The starting design is a 92-residue minibinder modelled against the regulatory protein AsnC from Haemophilus influenzae.

Target: MHNIDSLDQKILRVLTKDARTPYAEMAKNFGVSPGTIHVRVEKMRQSGIIKGTKVIIDERKLGYDVCCFIGIILKSAKDYEKVIKKLESFDEVVEAYYTTGNYSIFLKVMTHTIAELHSVLATKIQLIDEIQSTETLISMQNPILRDIKP

Starting design: GKYTKEDIERMHRLSKQFFELAEEGIKKYGDGADAEFTEDEDFEDYKYTFRFIDEKRGRFIERIMQLILYKKNGLIEHMSIKIDITPLKDLQ

A model of the two together, with the target as the first chain:
């Protein structure tokens, strides 16, 4: 069980907003040494609380005009792992969830155009025999996108 | 209001692309294409259904495309676009 304390929370709250924040800056603001910050970050990295860092991009500025959520109903729940492996091979699929409710799998797909979305559905997803049906929801806005507050 | 100018421009681009793809489907599938148009004060509903046989896989395929414009006081308030690919059944 990976318990974090209030200092760990403060560190995470800074790093989830800007992962390049210097440890010396955090140390000054939190009243501790930079070595203390380093030890805490490495402990959280080794425990898996901090999984890594990456750049955040604006996909719309790269021409991805279409963000589509796809609900998938499987013919049988037993086929989940096989279907996920096939979906993982499609670059257009950027998120996938095993869900409760009316759908078995809920995807996020990003493409440049509606024609490209149609192609993904018709020539990739349709070829998966274990899928019973799909439904699509094109995202019109995503006005709230943020991390949890550690 | 709710949508920025950029959002509205994107909505127009996507709706144009929807109808272009639907027209392509009507030409491609001929007798296997159905178009249903329902409209009133509250909405405009454009639904296209394309039915064909995937002979390589031995299946009937039904593709549904639907665009709905939701209106209030004569103004477009929301847009929904669906592109569904749903196999009907394998050939018996």
């Amino acid at each position: 069980m990976h318990n974090i304390d209030s200092l760990d929370q403060k560190i995470l709250r800074v790093l989830t907003k800007d992962a390049r924040t210097p440890y010396a800056e955090m140390a000054k603001n939190f009243g501790v040494s930079p070595g203390t910050i380093h030890v805490r970050v490495e402990k959280m990295r080794q425990s898996g609380i901090i999984k890594g860092t990456k750049v955040i991009i604006d996909e719309r500025k790269l021409g991805y005009d279409v963000c589509c959520f796809i609900g998938i109903i499987l013919k049988s729940a037993k086929d989940y792992e096989k279907v996920i492996k096939k979906l993982e091979s499609f670059d257009e699929v950027v998120e996938a969830y095993y869900t409760t409710g009316n759908y078995s799998i809920f995807l996020k797909v990003m493409t440049h155009t509606i024609a490209e979305l149609h192609s993904v559905l018709a020539t990739k997803i349709q070829l998966i025999d274990e899928i019973q049906s799909t439904e699509t929801l094109i995202s019109m806005q995503n006005p709230i996108l943020r991390d949890i507050k550690p | 209001g709710k949508y920025t100018k950029e959002d509205i421009e994107r909505m127009h681009r996507l709706s144009k692309q929807f109808f272009e793809l639907a027209e392509e489907g009507i030409k491609k599938y001929g007798d296997g294409a159905d178009a249903e148009f329902t409209e009133d004060e509250d909405f405009e509903d454009y639904k296209y259904t394309f039915r064909f046989i995937d002979e390589k896989r031995g299946r009937f395929i039904e593709r549904i495309m639907q665009l709905i414009l939701y209106k209030k006081n004569g103004l477009i308030e929301h847009m929904s676009i669906k592109i569904d690919i749903t196999p009907l059944k394998d050939l018996q």

All structures and outcomes here come from computation, and none has been tested by experiment.

The binder's first helix lies across target Arg60, Asp65, Ile114 and Met140. Its fourth strand hydrogen-bonds to target Thr134 and Thr136, while its third strand and the preceding loop reach target His118, Gln126 and Asp129. Each variant is made from the baseline, the best design so far, and compared with it.

## Variant 1: strand 2

Problem: What does Phe52Tyr, which adds a hydroxyl to a ring in the binder's second strand, achieve?

Solution: Predicted binding is about the same, and the baseline stays. Neither ring makes lasting contact with the target, so the hydroxyl apparently has no partner there.

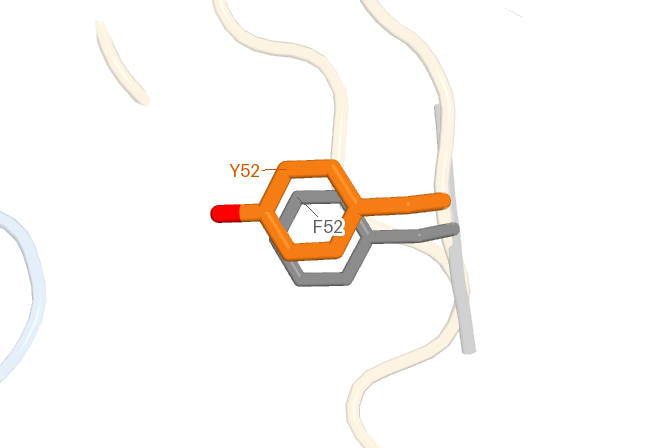
Phe52Tyr, with the old side chain gray and the new one orange; target residues, blue in other close-ups, are too distant to appear. Only one of the repeated predictions is pictured each time, with dashes for its possible hydrogen bonds; the description keeps to bonds found in a majority of the models.

## Variant 2: helix 1 and strand 4

Problem: How does the binder fare with Glu6Trp in helix 1 and His78Ile in strand 4?

Solution: It is expected to bind about as well, so neither is kept. Trp6 rests against target Arg60, which Glu6 only grazes, while position 78 hardly reaches target Met140 with either side chain. The added packing brings no evident net gain.

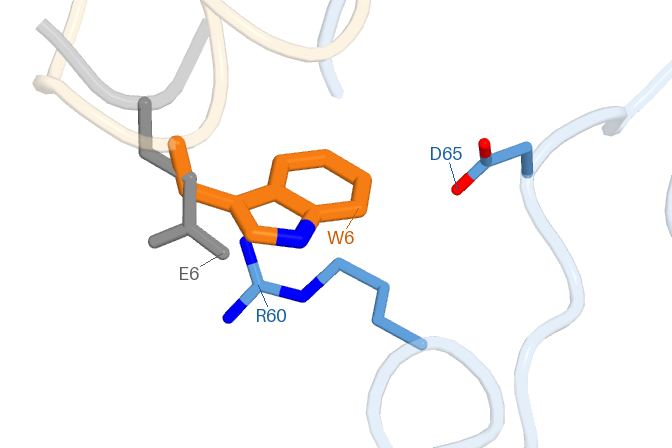
Glu6Trp beside target Arg60 and Asp65.

## Variant 3: one turn apart

Problem: What happens when helix 1 takes both Arg10Tyr and Leu14Lys?

Solution: This variant is expected to be a far weaker binder and is dropped. In the baseline, binder Arg10 hydrogen-bonds to the backbone of target Asp65, Ser139 and Met140, and binder Leu14 rests on target Ile114. The variant cannot be placed reliably. Tyrosine probably cannot replace arginine's spread of hydrogen-bond donors, and lysine brings charge to a nonpolar contact; either or both could be responsible.

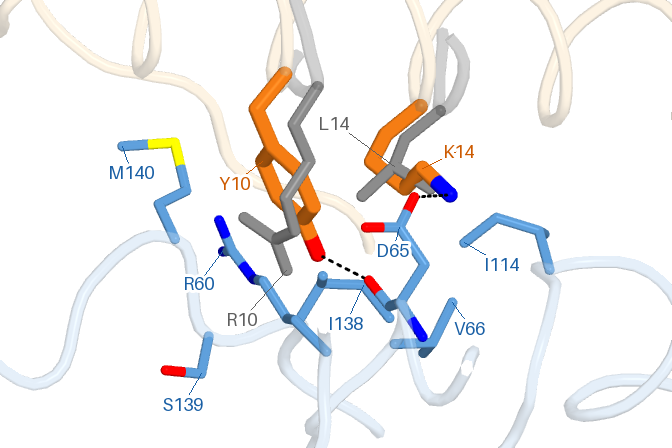
Arg10Tyr and Leu14Lys near target Arg60, Asp65, Ile114, Ser139 and Met140.

## Variant 4: strands 3 and 4

Problem: Arg63Glu in strand 3 and Pro87Asp in strand 4 make the binder more negative. What follows?

Solution: A far stronger binder is expected, and both substitutions enter the baseline. Glu63 keeps the packing and hydrogen bond that arginine makes with target His118. Where Pro87 only brushes target Gln132, Asp87 pairs with it backbone to backbone and forms a salt bridge with target Lys75. A carboxylate may suit the histidine better, and removing proline frees a backbone NH, but the two effects cannot be separated here.

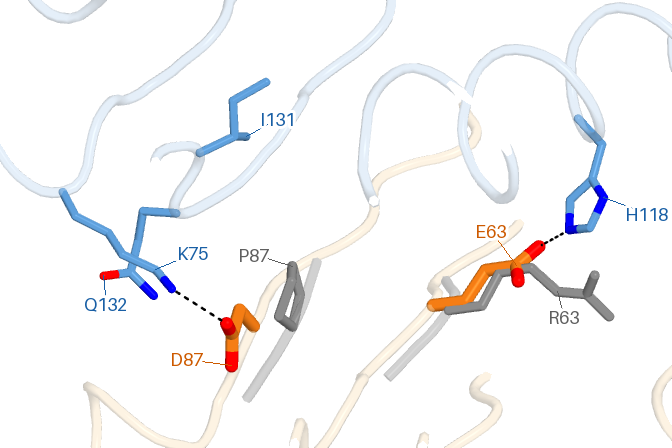
Pro87Asp and Arg63Glu with target Lys75, His118, Ile131 and Gln132.

## Variant 5: the end of strand 4

Problem: What comes of Ile85Leu and Asp87Gln, which reshape one side chain and neutralize another?

Solution: Expected binding hardly changes, and the baseline stands. As the binder shifts, Gln87 loses the salt bridge to target Lys75. Leu85 leaves target Leu121 and Ala122, stays against Gln126, and pairs with the backbone of Gln132 instead of Thr134. The salt bridge seems dispensable, at least in this arrangement.

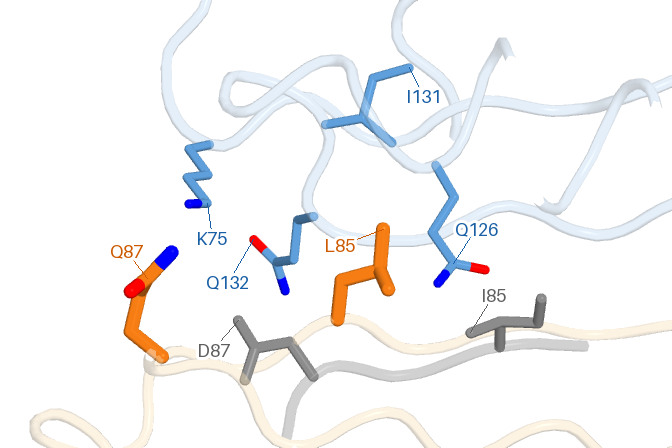
Ile85Leu and Asp87Gln near target Lys75, Gln126 and Gln132, with the old binder superposed on the new pose.

## Variant 6: positions 59 and 81

Problem: Do Arg59Thr in strand 3 and Ile81Leu in strand 4 alter the prediction?

Solution: The variant is expected to be a comparable binder and is set aside. Thr59 gives up arginine's hydrogen bonds to target Gln126. In a shifted pose, binder position 81 moves from target Ile138 to Leu121 and pairs with the Thr136 backbone. Gains and losses may cancel.

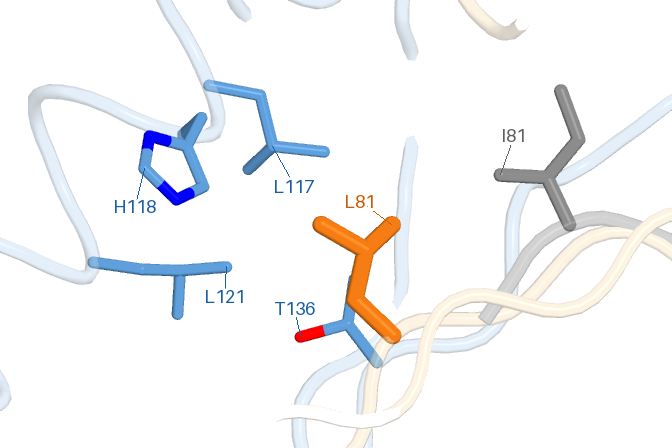
Ile81Leu near target His118, Leu121 and Thr136, with the old binder overlaid on the new pose.

## Variant 7: the tail

Problem: How much does Leu91His, in the binder's closing loop, matter?

Solution: Predicted strength stays level, so leucine remains. Leu91 lies against target Gln132, whereas His91 scarcely reaches it, suggesting that this peripheral contact contributes little.

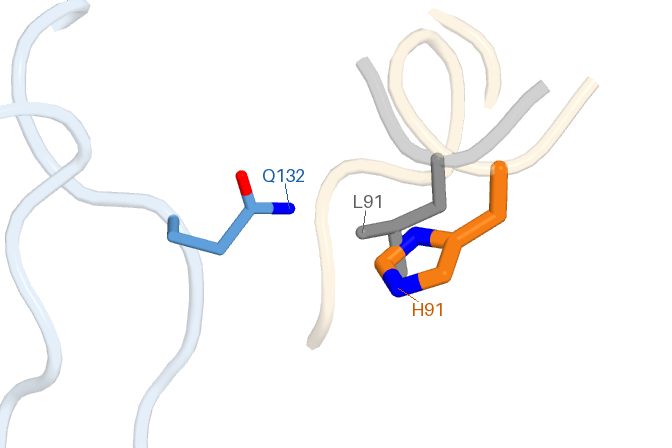
Leu91His beside target Gln132.

## Variant 8: the middle of helix 1

Problem: Leu14Trp enlarges a hydrophobic side chain. Which way does the prediction move?

Solution: Expect a far weaker binder; leucine stays. Leu14 sits against target Ile114, but with tryptophan no dependable pose emerges. The indole is probably too large for the space, which suggests that size matters here as well as hydrophobicity.

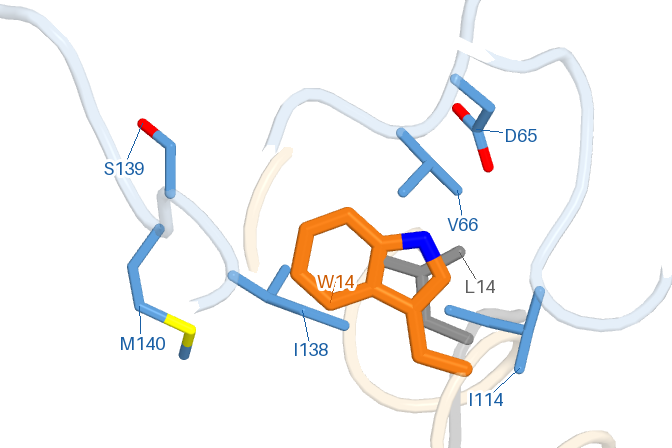
Leu14Trp among target Val66, Ile114, Ile138 and Met140.

## Variant 9: position 59

Problem: What does Arg59Leu do on its own in strand 3?

Solution: The result is expected to be a stronger binder and becomes the baseline. Arginine's hydrogen bonds to target Gln126 disappear, and leucine finds no consistent partner. The pose shifts: binder Arg57 now bonds to the backbone of target Gln126, binder Ile76 meets target Met140, and binder Met79 pairs with target Ile138. This reseating may help, but the Arg59Thr variant shares the last two contacts without improving, so contacts alone do not explain the gain.

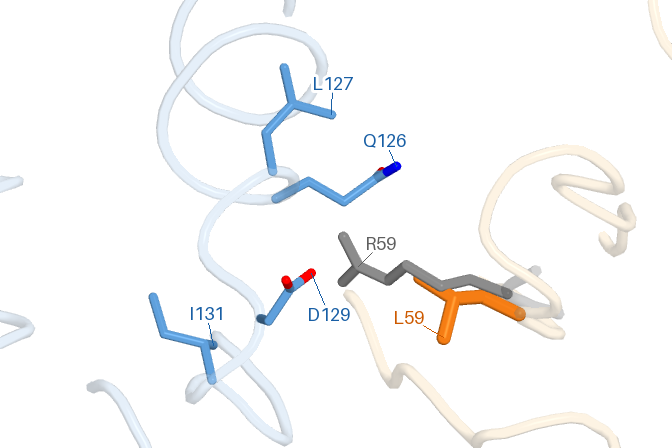
Arg59Leu near target Gln126, Leu127, Asp129 and Ile131.

## Variant 10: positions 10 and 17

Problem: How does helix 1 respond to the shorter side chains of Arg10His and Gln17Asn?

Solution: A weaker binder is predicted, and both are discarded. His10 hydrogen-bonds to target Arg60 and the Asp65 backbone, but loses arginine's bonds to target Ser139 and Met140. Asn17 retains target Ile114, trading packing against Thr113 for a bond to the Ala115 backbone. Lost reach at position 10 is a plausible cause, though not an isolated one.

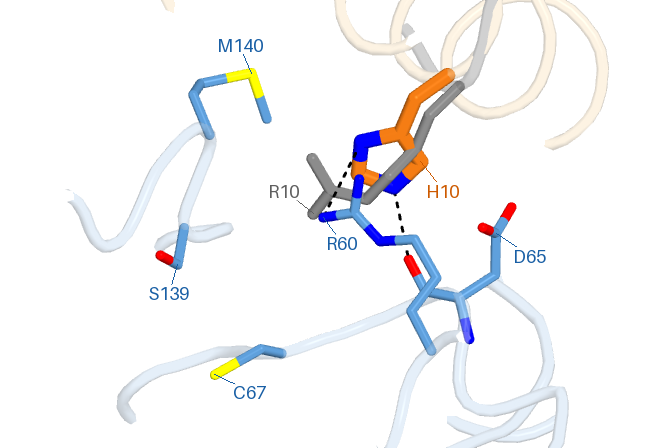
Arg10His with target Arg60, Asp65, Ser139 and Met140.

## Variant 11: positions 7 and 57

Problem: Suppose Asp7Tyr in helix 1 accompanies Arg57Asp in the loop before strand 3. What then?

Solution: The pair is expected to make a weaker binder and is not kept. The pose shifts, and Tyr7 lies against target Met140 and Gln141, giving up aspartate's salt bridge to Arg60 and hydrogen bond to Gln141. Asp57 loses arginine's hold on target Gln126, Leu127 and Asp129, and may be repelled by that aspartate. Either substitution could contribute.

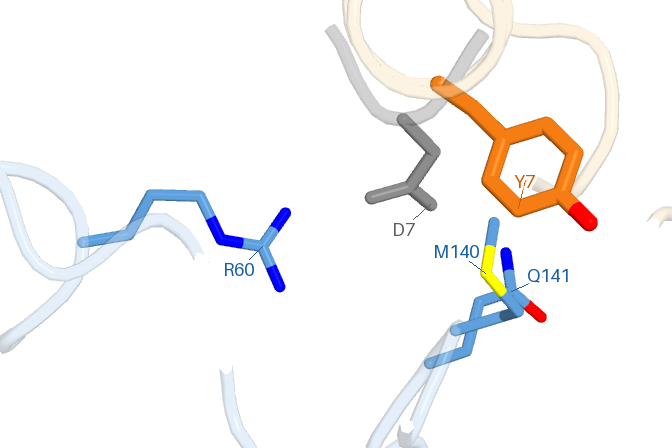
Asp7Tyr beside target Arg60, Met140 and Gln141.

## Variant 12: along strand 3

Problem: What if Glu63Arg restores the starting residue, with Leu67Ile farther along the strand?

Solution: The expectation is a far weaker binder, so the baseline holds. Both residues at position 63 touch and hydrogen-bond to target His118, and neither at position 67 engages the target steadily. The pose moves, however, and binder Met79 loses its pairing with target Ile138. Together with variant 4, this suggests a preference for glutamate at 63, although neither comparison isolates it.

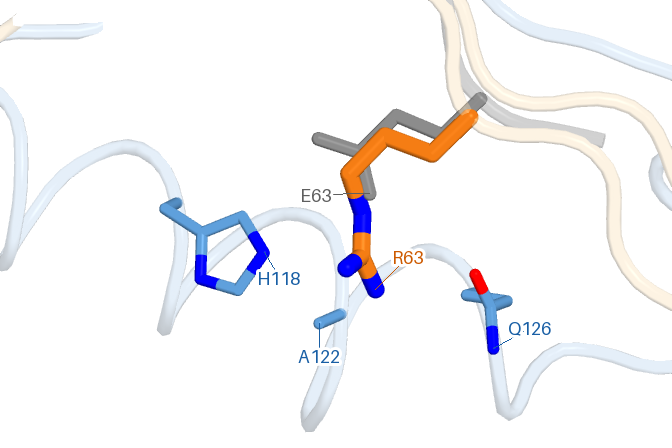
Glu63Arg near target His118, Ala122 and Gln126.

## Variant 13: positions 7 and 83

Problem: Asp7Glu lengthens an acid in helix 1, and Ile83Thr puts a hydroxyl on strand 4. What is the net effect?

Solution: This is expected to be a slightly stronger binder, and both are carried forward. Glu7 loses the salt bridge to target Arg60 but adds packing to its hydrogen bond with target Gln141. Thr83 keeps the backbone pairing with target Thr134 and now touches and hydrogen-bonds to target Gln126. Closer engagement of either glutamine could explain the small gain.

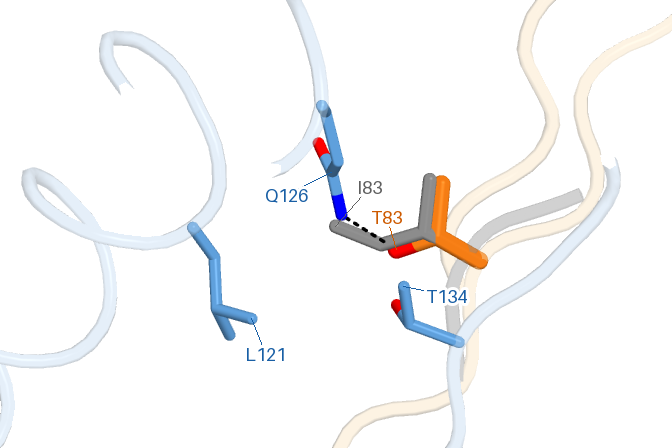
Ile83Thr with target Leu121, Gln126 and Thr134.

## Variant 14: position 11

Problem: Does Met11Gln, similar in length but more polar, make a difference in helix 1?

Solution: It gives a binder expected to be weaker, so methionine stays. Both side chains lie against target Met140, but an amide is probably a poorer match for that nonpolar surface. Elsewhere, binder Arg57 loses target Gln126, Leu127 and Asp129, which may add to the cost.

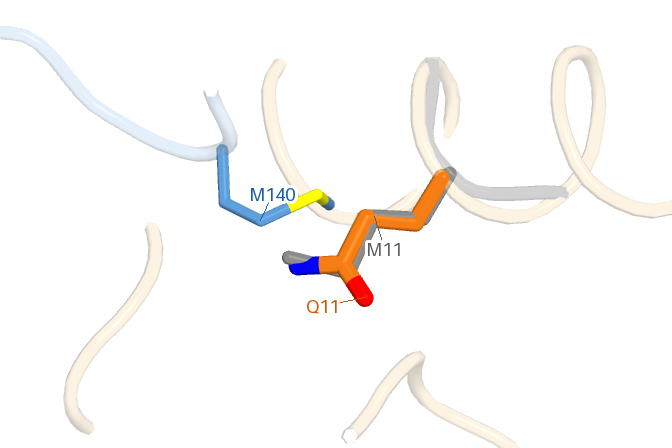
Met11Gln beside target Met140.

## Variant 15: two arginines

Problem: What results from Arg13Tyr in helix 1 together with Arg57Met in the loop before strand 3?

Solution: A far weaker binder is expected, and neither is retained. The arginines form salt bridges with target Asp65 and Asp129, respectively, while their replacements merely skim those residues. Met57 also loses the backbone bond to target Gln126 and the packing against Leu127. Losing both charge pairs probably matters, though each one's share is unknown.

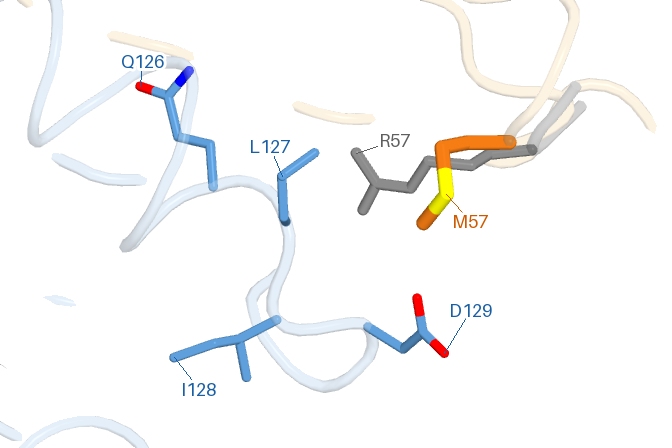
Arg57Met near target Gln126, Leu127, Ile128 and Asp129.

## Variant 16: within strand 4

Problem: How does strand 4 take the added bulk of Ile81Trp alongside Asp84Thr?

Solution: Expected strength is essentially unchanged, and the baseline remains. Trp81 exchanges target Leu121 for Ile114 and Ile138 while keeping the backbone pairing with Thr136. Binder position 84 only grazes target Gln132 and Ser133 either way. There appears to be room for the ring, without a clear benefit.

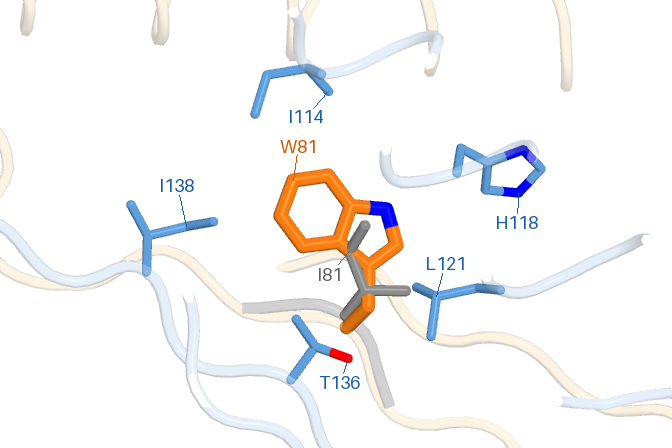
Ile81Trp among target Ile114, Leu121, Thr136 and Ile138.

## What the target wants

The best design is variant 13, expected to be a far stronger binder than the start. It carries Asp7Glu, Arg59Leu, Arg63Glu, Ile83Thr and Pro87Asp.

Final design: GKYTKEEIERMHRLSKQFFELAEEGIKKYGDGADAEFTEDEDFEDYKYTFRFIDEKRGLFIEEIMQLILYKKNGLIEHMSIKTDITDLKDLQ

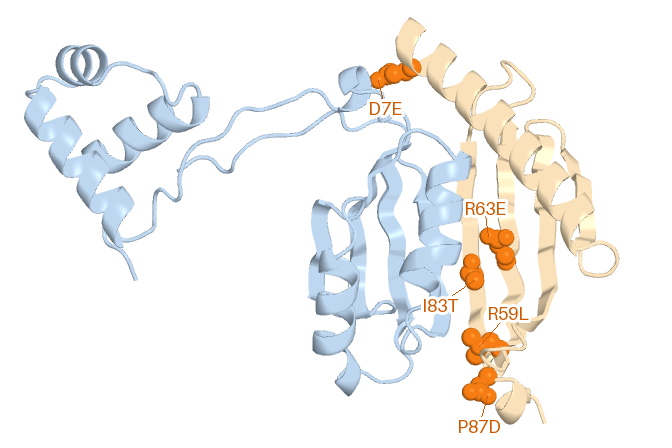
The final complex, with the target pale blue, the binder pale orange and the substituted side chains as orange spheres.

The predictions favor a binder strand whose positions 79, 81, 83 and 85 pair with the backbone of target Ile138, Thr136, Thr134 and Gln132. Nearby, they lean toward a small hydroxyl side chain at 83 for target Gln126, glutamate at 63 for target His118, and leucine over arginine at 59.

On the helix, they favor an acid at 7 for target Gln141, methionine at 11 for target Met140, and leucine at 14 with glutamine at 17 for target Ile114. Arginine appears preferred at 10, reaching the target backbone, and at 13 and 57, facing target Asp65 and Asp129. Many of these preferences rest on paired substitutions.

The predictions argue against bulk at binder position 14 and polarity at 11 and, less directly, against positive charge at 14 or 63 and the removal of arginine from 10, 13 or 57.